Nanobody design against a gammaproteobacterial orphan protein

How can a binder cover exposed nonpolar and aromatic side chains when charged ones lie among them? The target, an orphan protein from a Gammaproteobacteria bacterium (possibly a single domain of it), poses this problem on a surface made mostly of beta strands. Burying nonpolar groups is generally favorable, but burying a charge is costly unless a partner replaces the water it loses. All structures and binding effects here are computed, and none of these binders has been made or tested.

Target sequence: MMSTLMIGLIPGELAAHQKKEAITRIIFNQRTSNIEIIHRFAIHDAEHASKKLFGTSFDILGNTFSQKHFADYVAKNFSLKNLSGDPLTISEVGFEIAGQYLWIYQETPLQADIKGFIIKNNALRDIWSDQVNLVNIERNKTVRSLIFKSSLDEQQLTF

Starting nanobody sequence: QVQLQESGGGLVQAGGSLRLSCAASGSSGSFFAMGWYRQAPGKQRELVAVIKVQRIDYADSVKGRFTISRDNAKNTVYLQMDSLRPEDTAVYYCNAETIENPGEDYWGQGTQVTVSS

Modelled complex:
């Protein structure tokens, strides 16, 4: 069962304007034998967080170094392990501003017989107690969702 | 629906250069990856070069000779091929993957590159 409507249990459009949330997509690409990872953060949230974490001179919209620094922070607060507990090696692919969002892209090689993930996704949850991080895992034309909020640190998903 | 149109293939002597172009149409979104694959007669299609947002990957056999680049305003990816060898003879295919539908690939029709010795 897809859990993408967990955010929709509150009035989605109104809550999205005021809710601290981020979305991560984890996508299996069988042709390239890679797992693609796409993080999306509101620029407003990334800006506030960067100034709080790294200093008031940080400027997400105006400065590529600020964007890179935030992307590195996101990468540091995200991890993916197989069900045996072995961490997957995740590589940076890039980042960009598009629309009202900062997009951060990562990739990891697809393990041949991976049966699920153990996931941490803690960016902004270390500084804001009401931050919600949605993770959508897209595999074999299906989507499975995990929600990271409150004290949940690590979650497991089996395929 | 994304459509990819290759151009720039042809016949060239060894040591020569060609520049391939691939224009994408039918998408208003960003691309996770755009790049080039090639297939020689009797061989499997292989990666040549790809731009994945800000990361560029090359096949070992073309490093230092080929350069991939992109013009975001034109939604066009280019492959500058220098110091061409007969082993580079193949049909070259453009490939793209959108952010909206990652894991789904779009392919061009291919353009022939022939390098004579």
């Amino acid at each position: 069962m897809m859990s993408t409507l967990m955010i929709g249990l509150i009035p989605g459009e109104l809550a999205a304007h005021q809710k601290k949330e981020a979305i991560t997509r984890i996508i299996f690409n069988q042709r390239t034998s890679n797992i693609e990872i796409i993080h999306r953060f509101a620029i407003h949230d990334a800006e506030h967080a960067s100034k709080k974490l790294f200093g008031t001179s940080f400027d997400i919209l105006g400065n590529t170094f600020s964007q890179k620094h935030f992307a590195d922070y996101v990468a540091k607060n995200f991890s993916l392990k197989n069900l045996s507990g072995d961490p997957l090696t995740i590589s940076e692919v890039g980042f960009e501003i598009a629309g009202q969002y900062l997009w951060i892209y990562q990739e990891t090689p697809l393990q041949a017989d991976i049966k699920g993930f153990i996931i941490k996704n803690n960016a902004l949850r270390d500084i804001w107690s009401d931050q919600v991080n949605l993770v959508n895992i897209e595999r074999n034309k299906t989507v499975r969702s995990l929600i990271f909020k409150s004290s949940l640190d690590e979650q497991q998903l089996t395929f | 629906q994304v459509q990819l149109q290759e151009s720039g293939g042809g016949l060239v002597q060894a040591g020569g250069s060609l520049r391939l172009s691939c224009a994408a149409s039918g998408s208003s979104g960003s691309f996770f990856a755009m790049g080039w694959y090639r297939q020689a007669p009797g061989k499997q299609r292989e990666l040549v070069a790809v731009i994945k947002v800000q990361r560029i990957d090359y096949a070992d056999s073309v490093k230092g000779r080929f350069t991939i680049s992109r013009d975001n305003a034109k939604n066009t990816v280019y492959l500058q091929m220098d110091s061409l060898r007969p082993e580079d003879t193949a049909v070259y295919y453009c490939n793209a993957e959108t952010i909206e539908n990652p894991g789904e690939d779009y392919w061009g029709q291919g353009t022939q590159v022939t390098v004579s010795s």

Numbering runs sequentially along each chain, without an antibody scheme. Mutations are always in the nanobody, whose binding loops are CDR1, CDR2 and CDR3. Each trial is built on the running best and compared with it.

The first trial is F32->Y/I99->R. F32 in CDR1 rests against the target's E36 and Y105, while I99 in CDR3 touches target Y105 and hydrogen bonds through its backbone to target R25. Predicted affinity increases, and the pair becomes the running best. Y32 stays against target Y105, and R99 lies along the target's W103 and Y105 while forming a salt bridge with its E96. Arginine plausibly suits this spot because it can both cover aromatic rings and reach a carboxylate, though the two mutations share the credit.

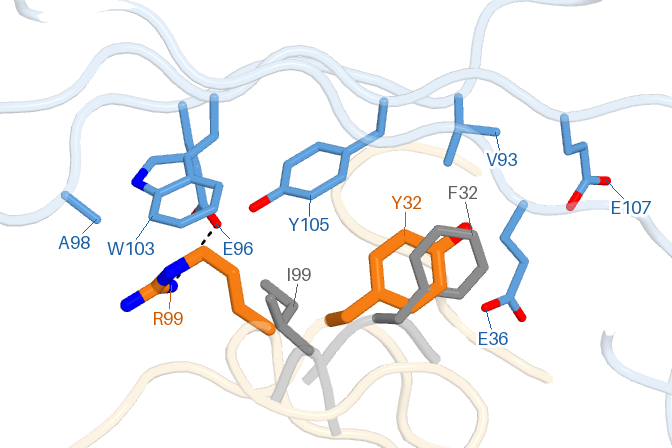
F32->Y/I99->R near target E36, E96, W103 and Y105, with old side chains gray, new ones orange and target residues blue. Each close-up shows one of several predicted models, with close polar atoms joined by dashes; the discussion ignores those that don't recur across predictions.

Next comes R55->F/E97->K/D105->W. R55 in CDR2 pairs with target E107. In CDR3, E97 and D105 both pair with target R31, and E97 also hydrogen bonds to target N29 and sits near the like-charged target E36. Predicted affinity falls sharply. K97 finds a salt bridge to target E36, but F55 only grazes target V93 and W105 makes no lasting contact. The new ion pair probably cannot repay those lost.

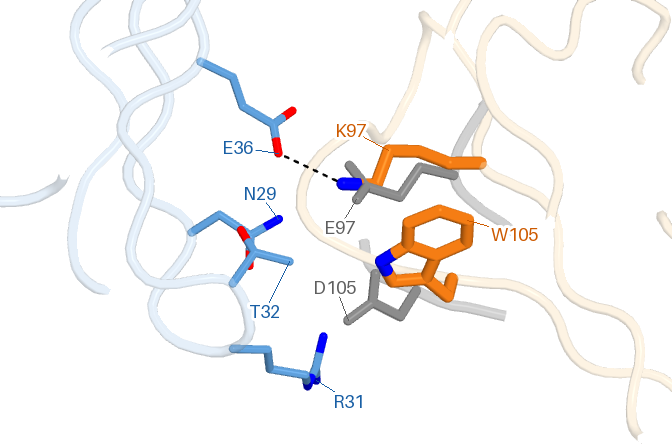
E97->K and D105->W with target N29, R31, T32 and E36.

R99->P/P102->I alters CDR3, where R99 engages the target's E96, W103 and Y105, and P102 sits against its R25, I27 and I38. The modelled interface deteriorates. I102 contacts target I27, E36 and I38, but P99 offers only a backbone hydrogen bond to target R25. Losing arginine's charge and reach is the likely cost.

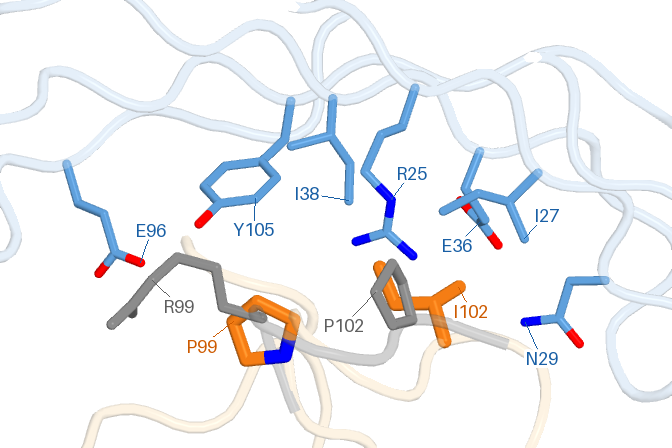
R99->P/P102->I with target R25, I27, I38, E96 and Y105.

In Q54->Y/G103->H, the CDR2 glutamine touches target G94 and hydrogen bonds to the backbone of target F95, while the CDR3 glycine skims target I27, N29 and E36. The pair is predicted to weaken binding greatly. Y54 keeps the glutamine's contacts and adds packing with target F95, and H103 hydrogen bonds to target E138. These contacts do not explain the loss, although the loop may need glycine's flexibility.

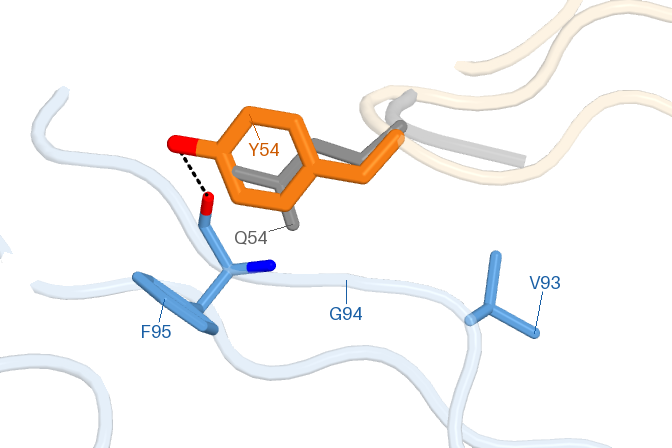
Q54->Y beside target V93, G94 and F95.

K52->H/Q54->N changes the CDR2 lysine that pairs with target E107, along with the same glutamine at target G94 and F95. Predicted affinity decreases steeply. N54 preserves the glutamine's contacts, whereas H52 settles against target V93 without a salt bridge. Histidine is shorter and mostly neutral, so the missing ion pair is a reasonable suspect.

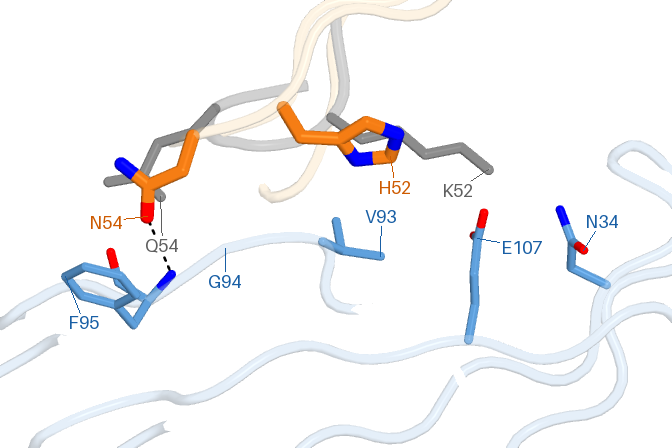
K52->H/Q54->N with target V93, G94, F95 and E107.

S28->T/E97->R combines a CDR1 serine that has no regular target contact with the glutamate lying among target N29, R31 and E36. Predicted affinity rises, and both mutations are carried forward. T28 remains off the interface. R97 pairs with target E36, at the price of the N29 hydrogen bond and a like-charge approach to target R31. Pairing with E36 may be worth more than pairing with R31, which the binder's D105 still serves. K97 made the same bridge in a variant that fared poorly, but that variant also lacked R55 and D105.

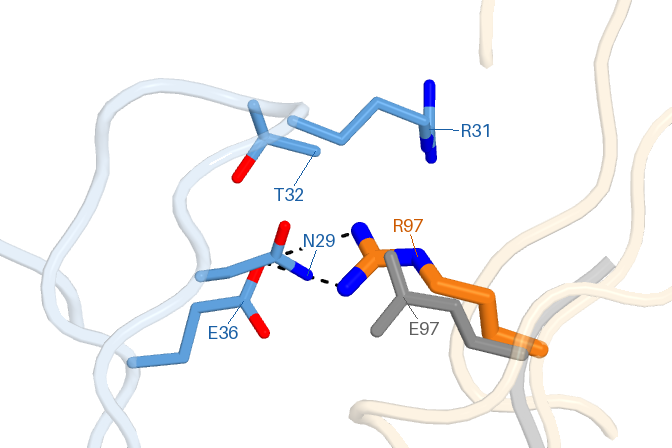
E97->R among target N29, R31, T32 and E36.

In F31->I/T98->M/P102->L, neither F31 in CDR1 nor T98 in CDR3 touches the target consistently, while P102 meets target R25, I27 and I38. The modelled interface improves, making this the running best. I31 and M98 also lack persistent contacts. L102 fits against target E36 and I38 and gains a backbone hydrogen bond to target N29, while the binder's R99 adds a hydrogen bond to target Y105. Replacing proline frees a backbone NH and relaxes the loop, which may help, but indirect effects of the other mutations remain possible.

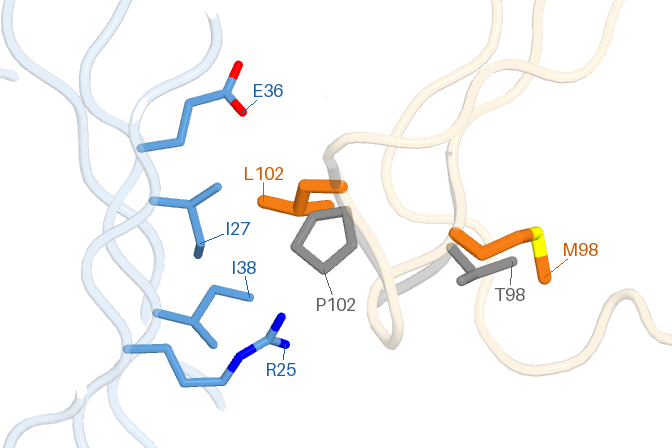
T98->M and P102->L with target R25, I27, E36 and I38.

V53->K/R55->L returns to CDR2. V53 nestles among target V93, G94, F95 and Y105, and R55 hydrogen bonds to the backbone of target E92 and V93 while pairing with target E107. Predicted affinity falls a long way. The binder shifts position, with K53 reaching target E96 and L55 only brushing target E92 and V93. A new salt bridge apparently cannot replace valine's snug fit and arginine's polar network.

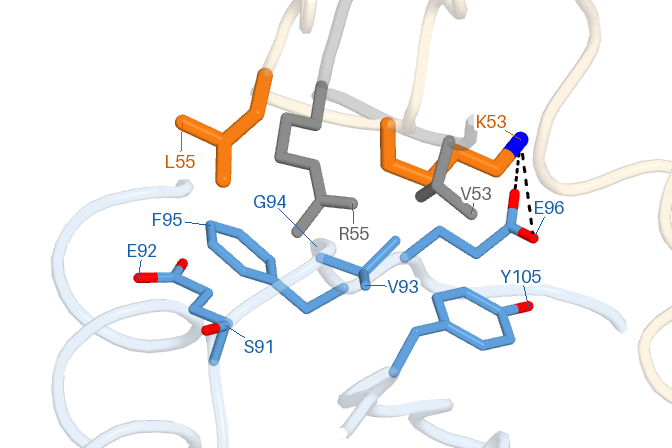
V53->K/R55->L along target E92, V93, G94, F95, E96 and Y105.

K52->L/R99->S/D105->H replaces the partners of target E107, E96 and R31, respectively, with R99 also covering target W103 and Y105. The modelled interface deteriorates severely. No reliable binding arrangement emerges, so new contacts cannot be read. Removing charged partners across the site is a plausible cause.

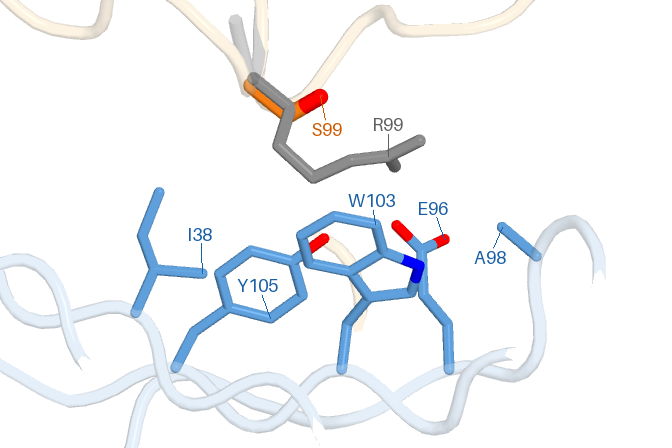
R99->S, with the variant laid onto the earlier design's pose, near target E96, W103 and Y105.

R99->I/D105->E restores the starting isoleucine where arginine meets target E96, W103 and Y105, and lengthens the aspartate paired with target R31. Predicted affinity decreases greatly. E105 keeps its salt bridge, and I99 touches those same neighbors but loses arginine's salt bridge and hydrogen bonds. Packing alone seems insufficient at 99, though the longer acid may also contribute to the loss.

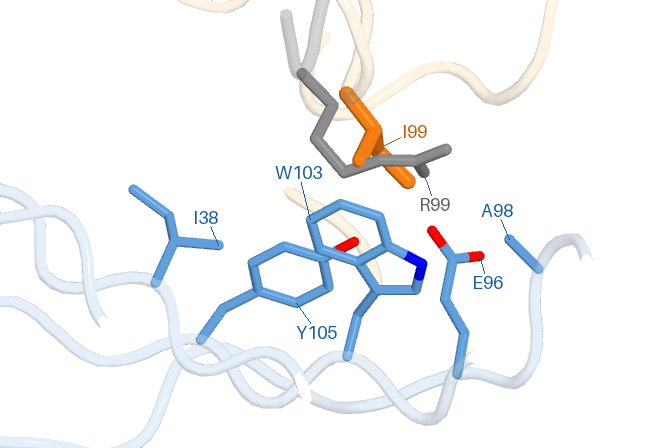
R99->I with target I38, E96, A98, W103 and Y105.

R99->K/L102->Y varies that arginine, bridged to target E96, and the leucine at target N29, E36 and I38. The change is predicted to weaken binding. K99 retains most of arginine's contacts but not the hydrogen bond to target Y105, and Y102 has no stable contact. Lysine looks like a partial substitute, while tyrosine may be too bulky for leucine's place.

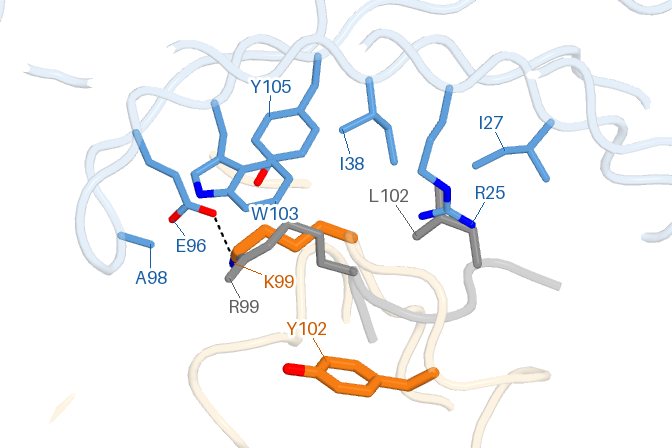
R99->K/L102->Y with target I27, I38, E96, W103 and Y105.

K52->L/D105->H again replaces the partners of target E107 and R31, this time keeping R99. Predicted affinity falls heavily. The binder repositions, L52 meets target V93, H105 hydrogen bonds to target N29 and E36, and framework Y37 loses its hydrogen bond to target R31. The original ion pairs may help fix the binder's orientation, and the pair of mutations is damaging even without R99->S.

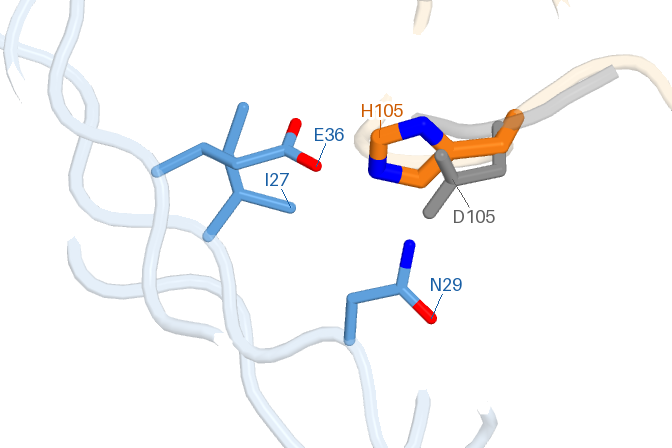
D105->H, with the old binder laid onto the new pose, near target I27, N29 and E36.

R97->H/R99->N exchanges the CDR3 arginines that pair with target E36 and E96. There is a large decrease in predicted affinity, and the binder cannot be placed with confidence. Shorter, largely neutral side chains probably serve these carboxylates poorly.

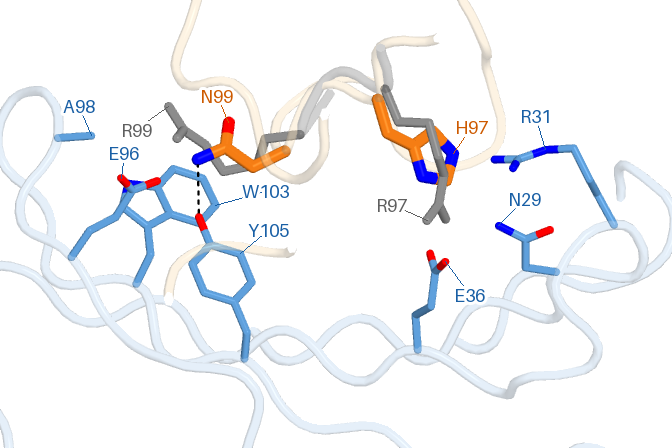
R97->H/R99->N with target R31, E36, E96, W103 and Y105.

Y32->I/R97->W/D105->G changes the tyrosine against target V93 and Y105 and the partners of target E36 and R31. Predicted affinity falls far below that of the running best. I32 touches only target Y105, W97 lies against target R31 and E36, and G105 loses contact. Covering these charges without pairing them is probably costly.

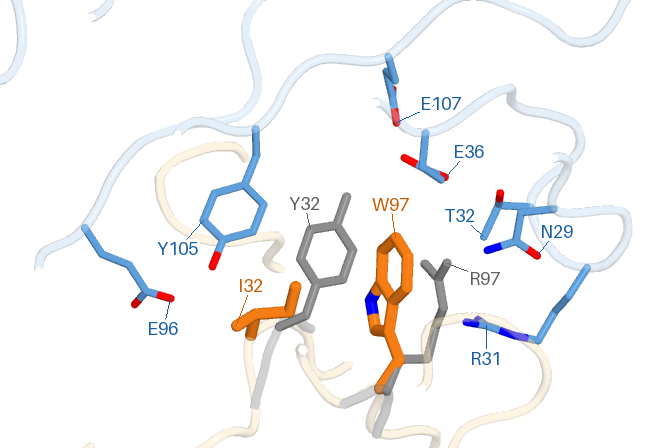
Y32->I and R97->W with target R31, E36, Y105 and E107.

Y32->V/K52->R/L102->F alters the tyrosine at target V93 and Y105, the lysine paired with target E107, and the leucine at target N29, E36 and I38. The combination is predicted to weaken binding drastically, and it yields no trustworthy model of the complex. Since the charge at 52 is preserved, side-chain size or shape may be responsible, but no single position can be blamed.

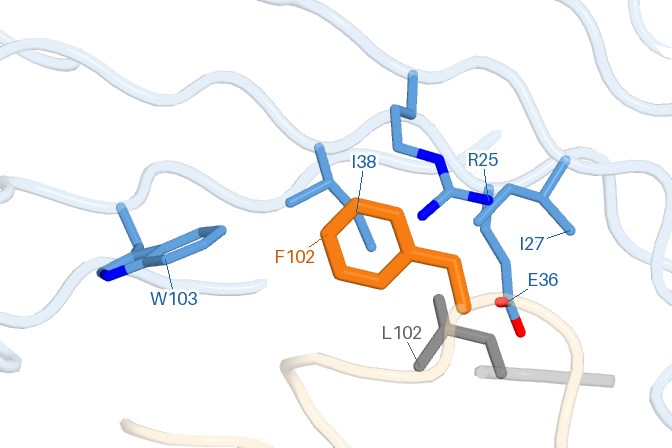
L102->F near target R25, I27, E36, I38 and W103.

The best design overall comes from the seventh trial and carries S28->T/F31->I/F32->Y/E97->R/T98->M/I99->R/P102->L. Its predicted affinity is far above that of the start, and its interface is modelled with confidence.

Final nanobody sequence: QVQLQESGGGLVQAGGSLRLSCAASGSTGSIYAMGWYRQAPGKQRELVAVIKVQRIDYADSVKGRFTISRDNAKNTVYLQMDSLRPEDTAVYYCNARMRENLGEDYWGQGTQVTVSS

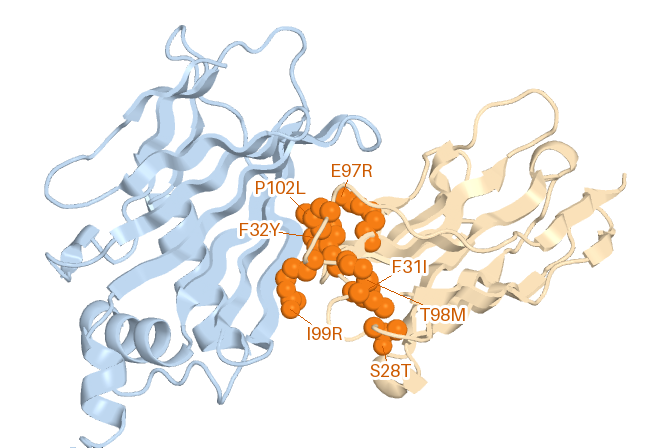
The whole final complex, with the target pale blue, the binder pale orange and side chains that differ from the start as orange spheres.

Because mutations came in groups, preferences at individual positions are inferences. The predictions favor long, positively charged side chains facing the target's glutamates: binder K52 and R55 for E107, R97 for E36, and R99 for E96, where arginine also covers target W103 and Y105. Target R31 is served by an acid at binder position 105, supported by framework Y37.

Between these charges, the predictions favor tyrosine at binder position 32 against target V93 and Y105, compact valine at 53, glutamine at 54 by the backbone of target F95, and leucine at 102 beside target I38. They discourage trading salt bridges for neutral packing, placing aromatic rings at 102 and, more tentatively, replacing the binder's G103.